User: The target is an S1-C subfamily serine protease from Rhizobium, possibly just one domain of it: MVSDAPVAEPAAPRTIHIARGPLADAEMANSPDGPGARVVVVAEGSVAAQAGLQPDDVIVALDQQPVTDVGQLLSILVKEHARALITVVRNGHRLFVAADVQTQ

The starting design is a 78-residue minibinder: SAYRFLGFIIDEETLIIRFRDNRRGKNRELRAPSRKAREIVKALKKFAKYLPDDYRRFAERLAEYTELALKALEKYLQ

Here is the predicted structure of the unmutated complex.
Amino acid sequence: MVSDAPVAEPAAPRTIHIARGPLADAEMANSPDGPGARVVVVAEGSVAAQAGLQPDDVIVALDQQPVTDVGQLLSILVKEHARALITVVRNGHRLFVAADVQTQ
Amino acid sequence: SAYRFLGFIIDEETLIIRFRDNRRGKNRELRAPSRKAREIVKALKKFAKYLPDDYRRFAERLAEYTELALKALEKYLQ
């Protein structure tokens, strides 16, 4: 036995991949420390990465609509967003990230 | 356009404008104190229409996004 798969299995987070919009190619999970959707992965070159979103950011609002978990984030993202104002908690501080989905 | 808007970040101390410099082919940032945000919006709105076409759309988008983010920050700080 070269690898013990059960030992490596807990490292796979339960994440939701975002397919479209200002968070396209990000992977999200419920925040472990309170309400919000935590960014687990933000793909290099994505709209979110270029706008300055980072792993471990906790999204707490999108376009001033509260985000308490990933499910709520997904419900907000059902509508098409040409741009987004993302409210994030990062390192214990609240900041606002504006992203524009339109390229060109 | 000489510049393409990528993103805007503001908290109570700092604002950061992220953009693509198309002439240099690289992403760049401008940083300023967030207390300057309202002044920056006013200046952009006042002068954007006089800029060359290559810069005007960038300036208009920057003014719009800065104002949107500033309003959200101000609501949070109240």

Where do they meet?

Reply: The binder's first strand pairs with the target's strand at Phe96 and Ala98. Its second helix lies across target Arg83, Leu85, Phe96 and Asp100, while binder Arg18 reaches target Gln50, Ala51 and Gly52. All structures and outcomes here come from computation, not measurement. Each mutant is built on the incumbent, the best design so far, and compared with it.

User: Binder Ile10 shares a backbone hydrogen bond with target Phe96, and both it and binder Ala72 pack against that residue. What affinity change is expected for I10Q+A72I?

Reply: A large predicted decrease, with no reliable bound arrangement. Polar glutamine may suit the aromatic ring poorly, or isoleucine may crowd it.

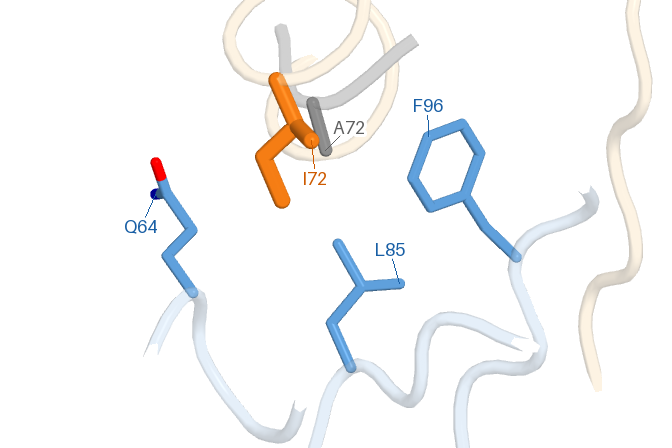
A72I near target Gln64, Leu85 and Phe96, with the old side chain gray, the new one orange and target residues blue. In every panel, a dashed line is a polar contact in that particular model; the text goes by what most predictions agree on, which may be fewer bonds.

User: Binder Gly7 only grazes target Ala51 and Ala98. Is binding better after G7M, or not?

Reply: Not. It's predicted to be worse. Methionine rests on target Ala51 and Gly52, but binder Phe5, Leu6 and Ile9 lose contacts. A long side chain here probably pries the strand away.

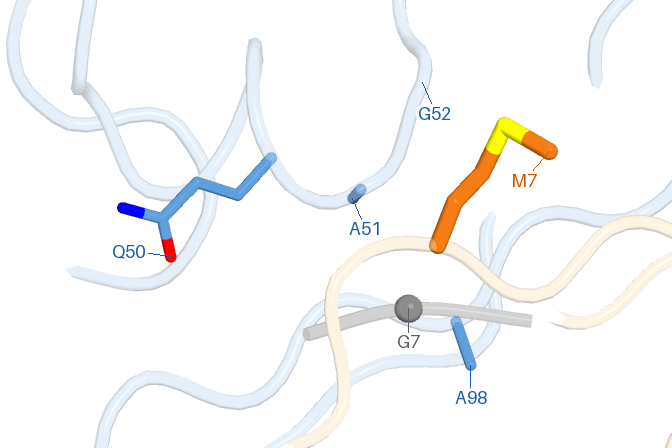
G7M near target Gln50, Ala51, Gly52 and Ala98.

User: Binder Glu64 forms a salt bridge with target Arg83. Binder Tyr65 packs against target Arg83, Ala98 and Asp100, hydrogen-bonding to the last. Would I regret ordering E64D+Y65H?

Reply: No, predicted binding improves greatly, and this becomes the incumbent. Both new residues keep the old contacts, so the contact pattern doesn't explain the gain or show which substitution earns it.

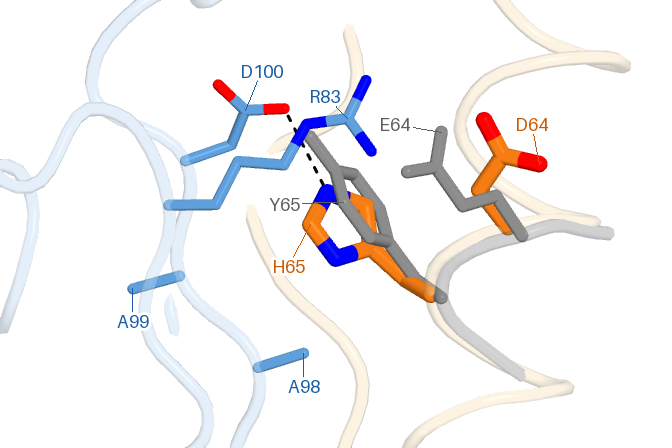
E64D and Y65H near target Arg83, Ala98 and Asp100.

User: Binder Ile9 lies against target Gly52 and Val97. Binder Arg61 pairs with target Asp100 and touches Gln102, but sits near the target's like-charged Arg83. True or false: I9V+R61S would boost affinity.

Reply: False; predicted affinity drops sharply. Valine touches target Leu95 instead, and serine hardly reaches Asp100. Both side chains may be too short for their former partners.

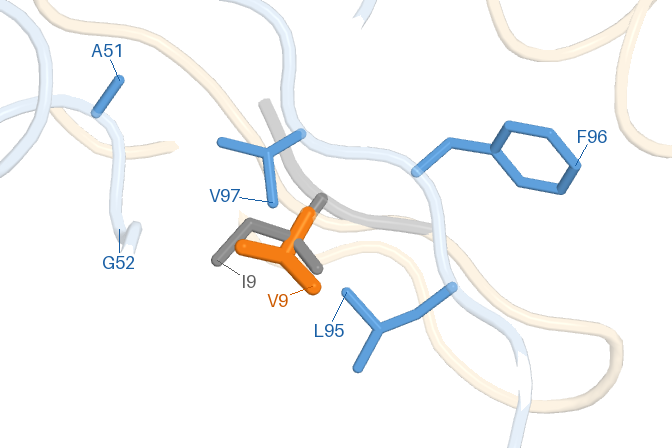
I9V near target Gly52, Leu95 and Val97.

User: Binder His65 sits against target Arg83, Ala98 and Asp100, with a hydrogen bond to Asp100, and binder Leu68 brushes target Leu85. Is H65F+L68K an improvement over the incumbent?

Reply: No, it's a big step backward in the predictions. Phenylalanine keeps the packing but cannot make the hydrogen bond, and lysine puts positive charge beside target Arg83. Either could be costly.

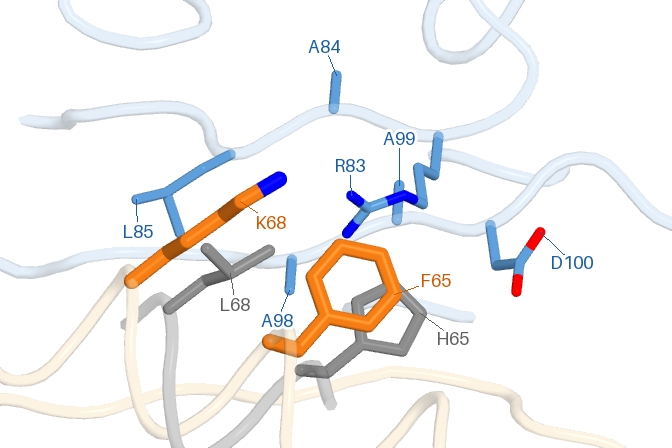
H65F and L68K near target Arg83, Leu85, Ala98 and Asp100.

User: Back to binder Ile10, on target Phe96, and binder Arg61, paired with target Asp100. What is expected for I10L+R61Q?

Reply: A decrease in predicted affinity. Glutamine trades the salt bridge for a hydrogen bond. Leucine keeps the backbone bond but stops packing on target Phe96, as does binder Tyr76. Poorer coverage of that ring is a plausible cause.

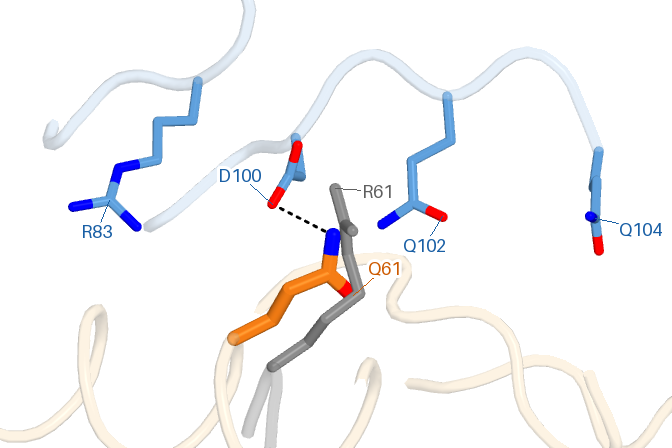
R61Q near target Arg83, Asp100 and Gln102.

User: With those same starting contacts, is binding better after I10T+R61H, or not?

Reply: Not. It's modelled as much worse. Threonine keeps both contacts with target Phe96, though it offers less nonpolar surface, and histidine finds no consistent partner. Their shares of the loss can't be separated.

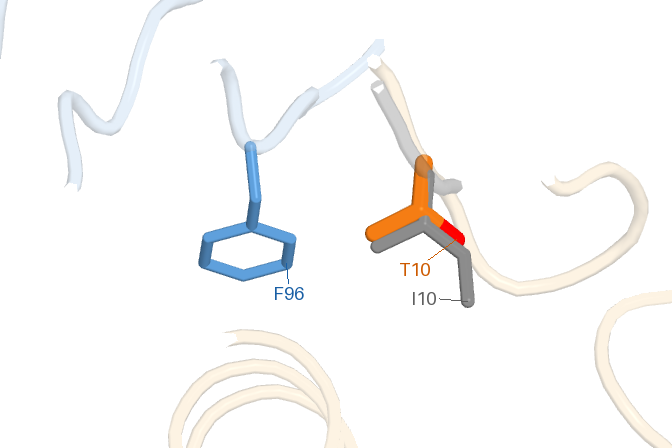
I10T beside target Phe96.

User: Binder Arg61 pairs with target Asp100 close to Arg83, which is the salt-bridge partner of binder Asp64. Would I regret ordering R61Q+D64E?

Reply: No, predicted binding improves, making this the incumbent. Glutamate keeps its salt bridge, while glutamine only skims target Asp100 and Gln102. Relieving repulsion with Arg83 may help, although the serine and histidine mutants also removed that charge and lost, alongside other substitutions. This result also points toward I10L as the earlier liability beside R61Q.

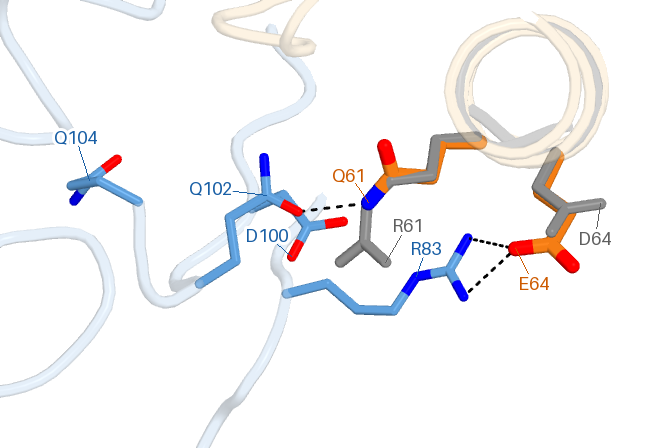
R61Q and D64E near target Arg83, Asp100 and Gln102.

User: Binder Ala72 and Leu73 both touch target Phe96. True or false: A72I+L73V would boost affinity.

Reply: False; computed affinity falls steeply. Isoleucine adds contact with target Leu85, but valine loses hold of Phe96. Both branch at the beta carbon, which tends to be unfavorable in a helix.

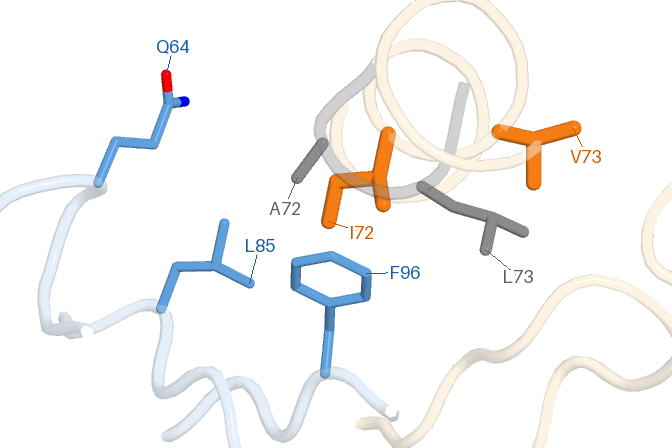
A72I and L73V near target Gln64, Leu85 and Phe96.

User: Binder Phe5 rests on target Asp100, and binder Leu73 on target Phe96. Does F5I+L73F improve on the incumbent?

Reply: No, it's predicted to be far behind. Isoleucine leaves target Asp100 and scarcely touches Thr103. Phenylalanine still meets Phe96, but binder Ile9 and His65 shed contacts, suggesting the interface sits less snugly.

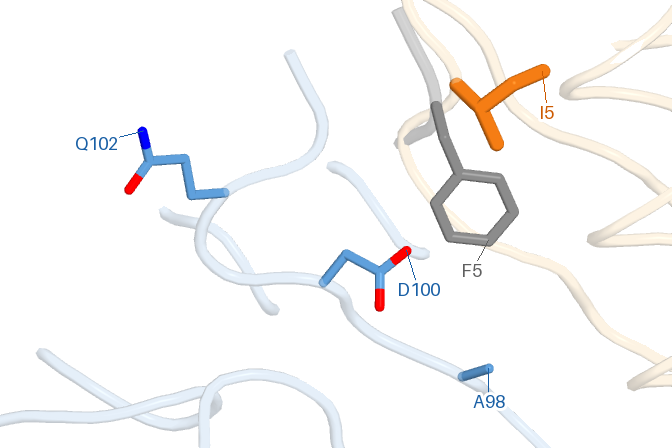
F5I near target Ala98, Asp100 and Gln102.

User: Binder Phe8 makes a backbone hydrogen bond with target Ala98. What affinity change is expected for F8L?

Reply: A predicted increase, so it's carried forward. The backbone bond stays, and binder Arg18 gains packing on target Ala51. The smaller side chain may let the strand settle, though the contacts reveal little.

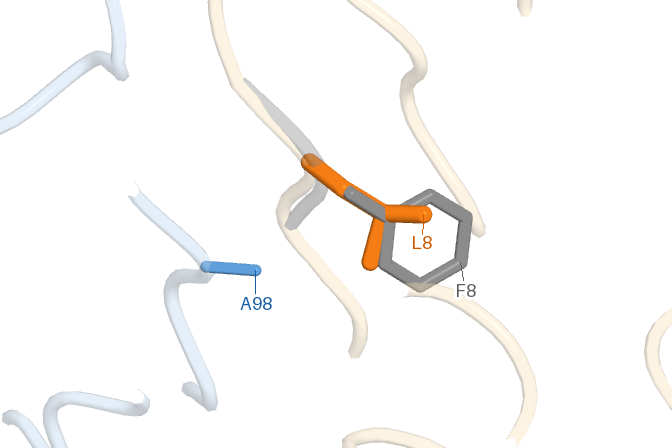
F8L beside target Ala98.

User: Binder His65 hydrogen-bonds to target Asp100 beside Arg83 and Ala98, and binder Tyr76 covers target Arg94 and Phe96. Is binding better after H65W+Y76W, or not?

Reply: Not better; it's predicted to be about unchanged, so the incumbent stays. Both tryptophans retain the old contacts, and Trp65 also reaches target Ala84 and Leu85. Like histidine and tyrosine, it can donate a hydrogen bond, which may matter more than size.

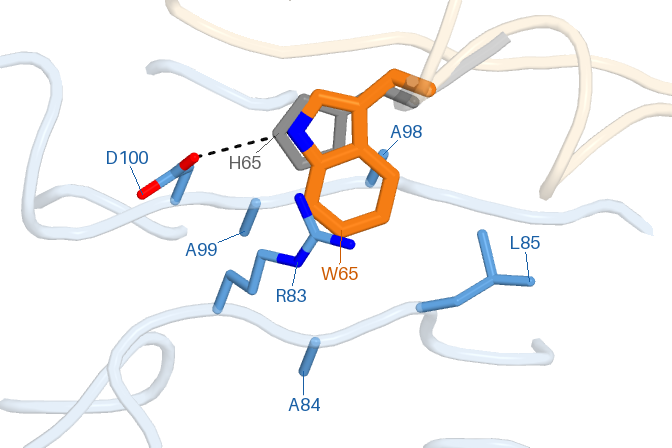
H65W near target Arg83, Ala84, Leu85, Ala98 and Asp100.

User: Binder Arg4 grazes target Gln50, and binder Ile9 packs against target Gly52, Leu95 and Val97. Would I regret ordering R4Y+I9T?

Reply: Not really; predicted binding is level, and neither is kept. Tyrosine lies against target Thr103 and Gln104, and threonine preserves all of isoleucine's partners. Since threonine is about valine's size, shortness alone seems unlikely to explain the I9V+R61S loss.

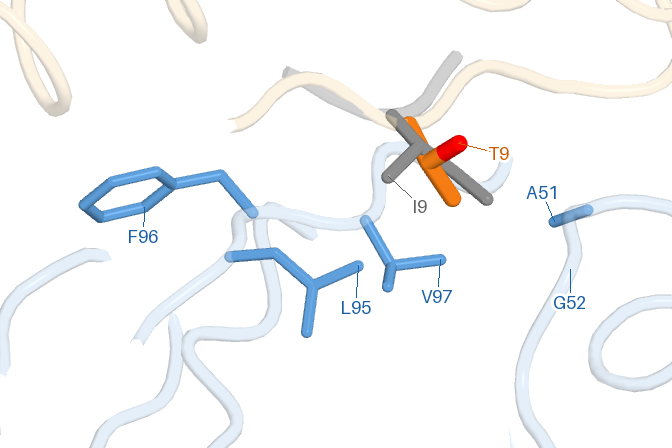
I9T near target Gly52, Leu95 and Val97.

User: Binder Leu8 bonds through its backbone to target Ala98, and binder Ala72 touches target Phe96. True or false: L8M+A72I would boost affinity.

Reply: False; modelled affinity goes far down. Methionine keeps the bond and adds packing on Ala98, while isoleucine spreads onto target Gln64 and Leu85. Added contacts don't explain a loss. A72I is suspect, since every mutant carrying it fares badly, but it never appears alone.

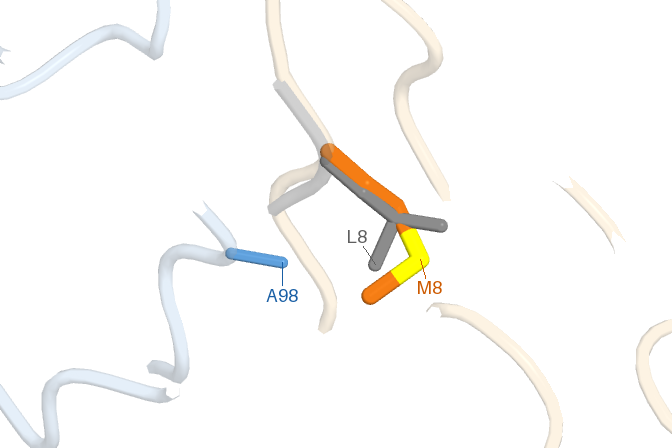
L8M beside target Ala98.

User: Binder Leu6 lies against target Gln50. Is L6K an improvement over the incumbent?

Reply: No, it's a large predicted setback. Lysine still touches Gln50, but binder Ile9, Arg18 and His65 each lose a contact. A long, charged side chain here may unsettle the whole pairing.

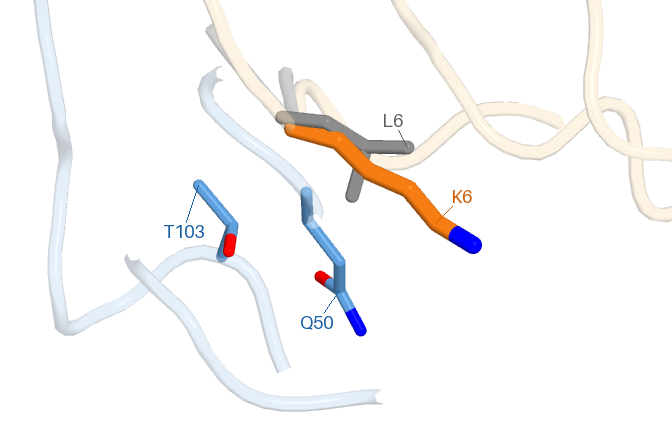
L6K near target Gln50 and Thr103.

User: Binder Arg4 hardly meets target Gln50, and binder Ala72 rests on target Phe96. What is expected for R4V+A72L?

Reply: No predicted change to speak of, so the incumbent stands. Valine touches target Thr103, and leucine reaches target Gln64, Leu85 and Phe96, just as isoleucine did. That suggests the trouble with isoleucine is its branching rather than its bulk.

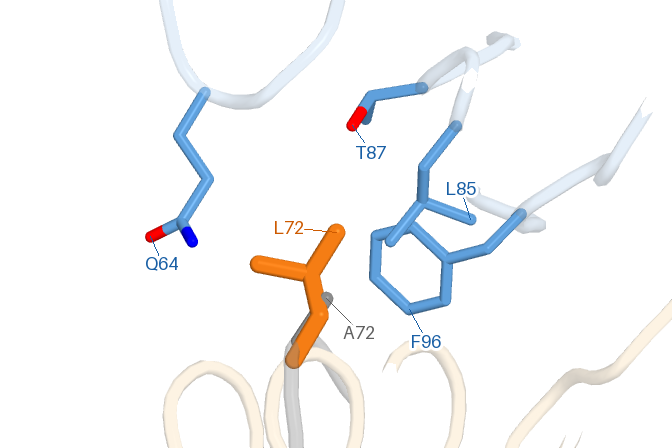
A72L near target Gln64, Leu85 and Phe96.

User: Binder Arg4 and Gly7 both skim target Gln50, and Gly7 also Ala51 and Ala98. Is binding better after R4L+G7Q, or not?

Reply: Not. It's predicted to be much worse. Leucine forms a backbone bond with target Gln102, and glutamine bonds to the backbone of target Gln50. But the binder shifts, and its Phe5, Leu6 and Ile9 lose contacts. This echoes G7M, again suggesting little room at position 7.

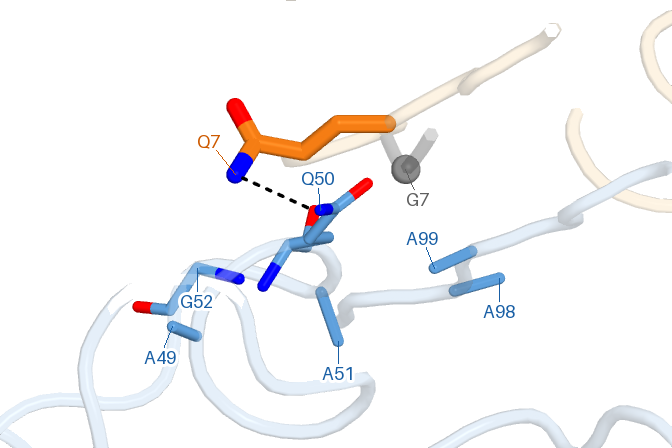
G7Q near target Gln50, Ala51 and Ala98.

User: Binder Arg4 brushes target Gln50, and binder Leu6 packs against it. Would I regret ordering R4Y+L6A?

Reply: Not really; predicted binding is about the same, and the incumbent remains. Tyrosine again meets target Thr103 and Gln104, and alanine still touches Gln50. Position 6 apparently needs little bulk, unless the tyrosine masks a loss.

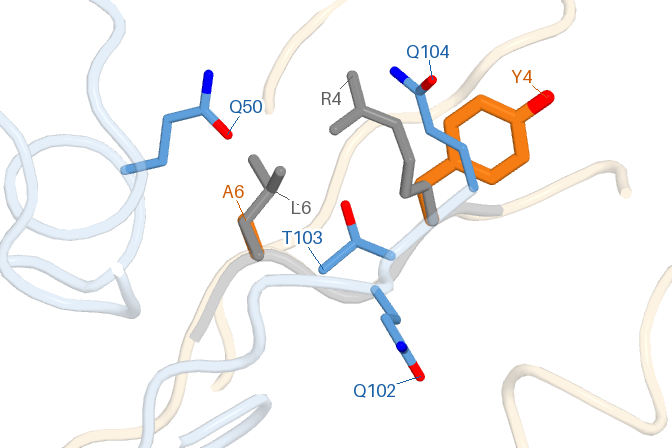
R4Y and L6A near target Gln50, Thr103 and Gln104.

User: Which design is best overall?

Reply: The one carrying F8L+R61Q+Y65H, with binder position 64 back at glutamate. It is predicted to bind far better than the start, through a confidently modelled interface in which binder Gln61 hydrogen-bonds to target Asp100. Its sequence is: SAYRFLGLIIDEETLIIRFRDNRRGKNRELRAPSRKAREIVKALKKFAKYLPDDYRRFAEQLAEHTELALKALEKYLQ

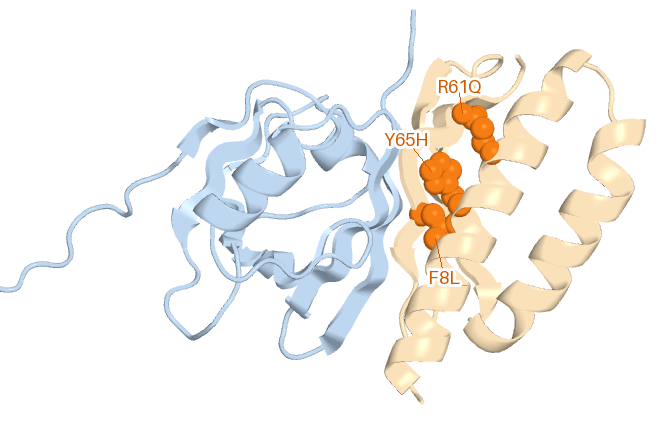
The final complex, with the target pale blue, the binder pale orange and side chains that differ from the start as orange spheres.

User: So what does this target want from a binder?

Reply: The predictions favor a strand whose backbone pairs with target Ala98 and Phe96 through binder positions 8 and 10, with leucine preferred to phenylalanine at 8 and glycine at 7. They favor nonpolar cover for target Phe96 from binder Ile10, Ala72, Leu73 and an aromatic residue at 76. Binder Phe5, Leu68 and Arg18 supply supporting contacts.

Around target Arg83 and Asp100, they favor an acidic residue at binder position 64, a hydrogen-bonding ring such as histidine at 65, and glutamine at 61. Binder position 4 looks tolerant, as do threonine at 9 and alanine at 6.

They disfavor long side chains at binder position 7 and lysine at 6. On the weaker evidence of paired substitutions, they also disfavor lysine at 68, isoleucine at 72 and replacing Ile10 or Leu73. Extra contacts bring no predicted benefit when they displace the existing interface.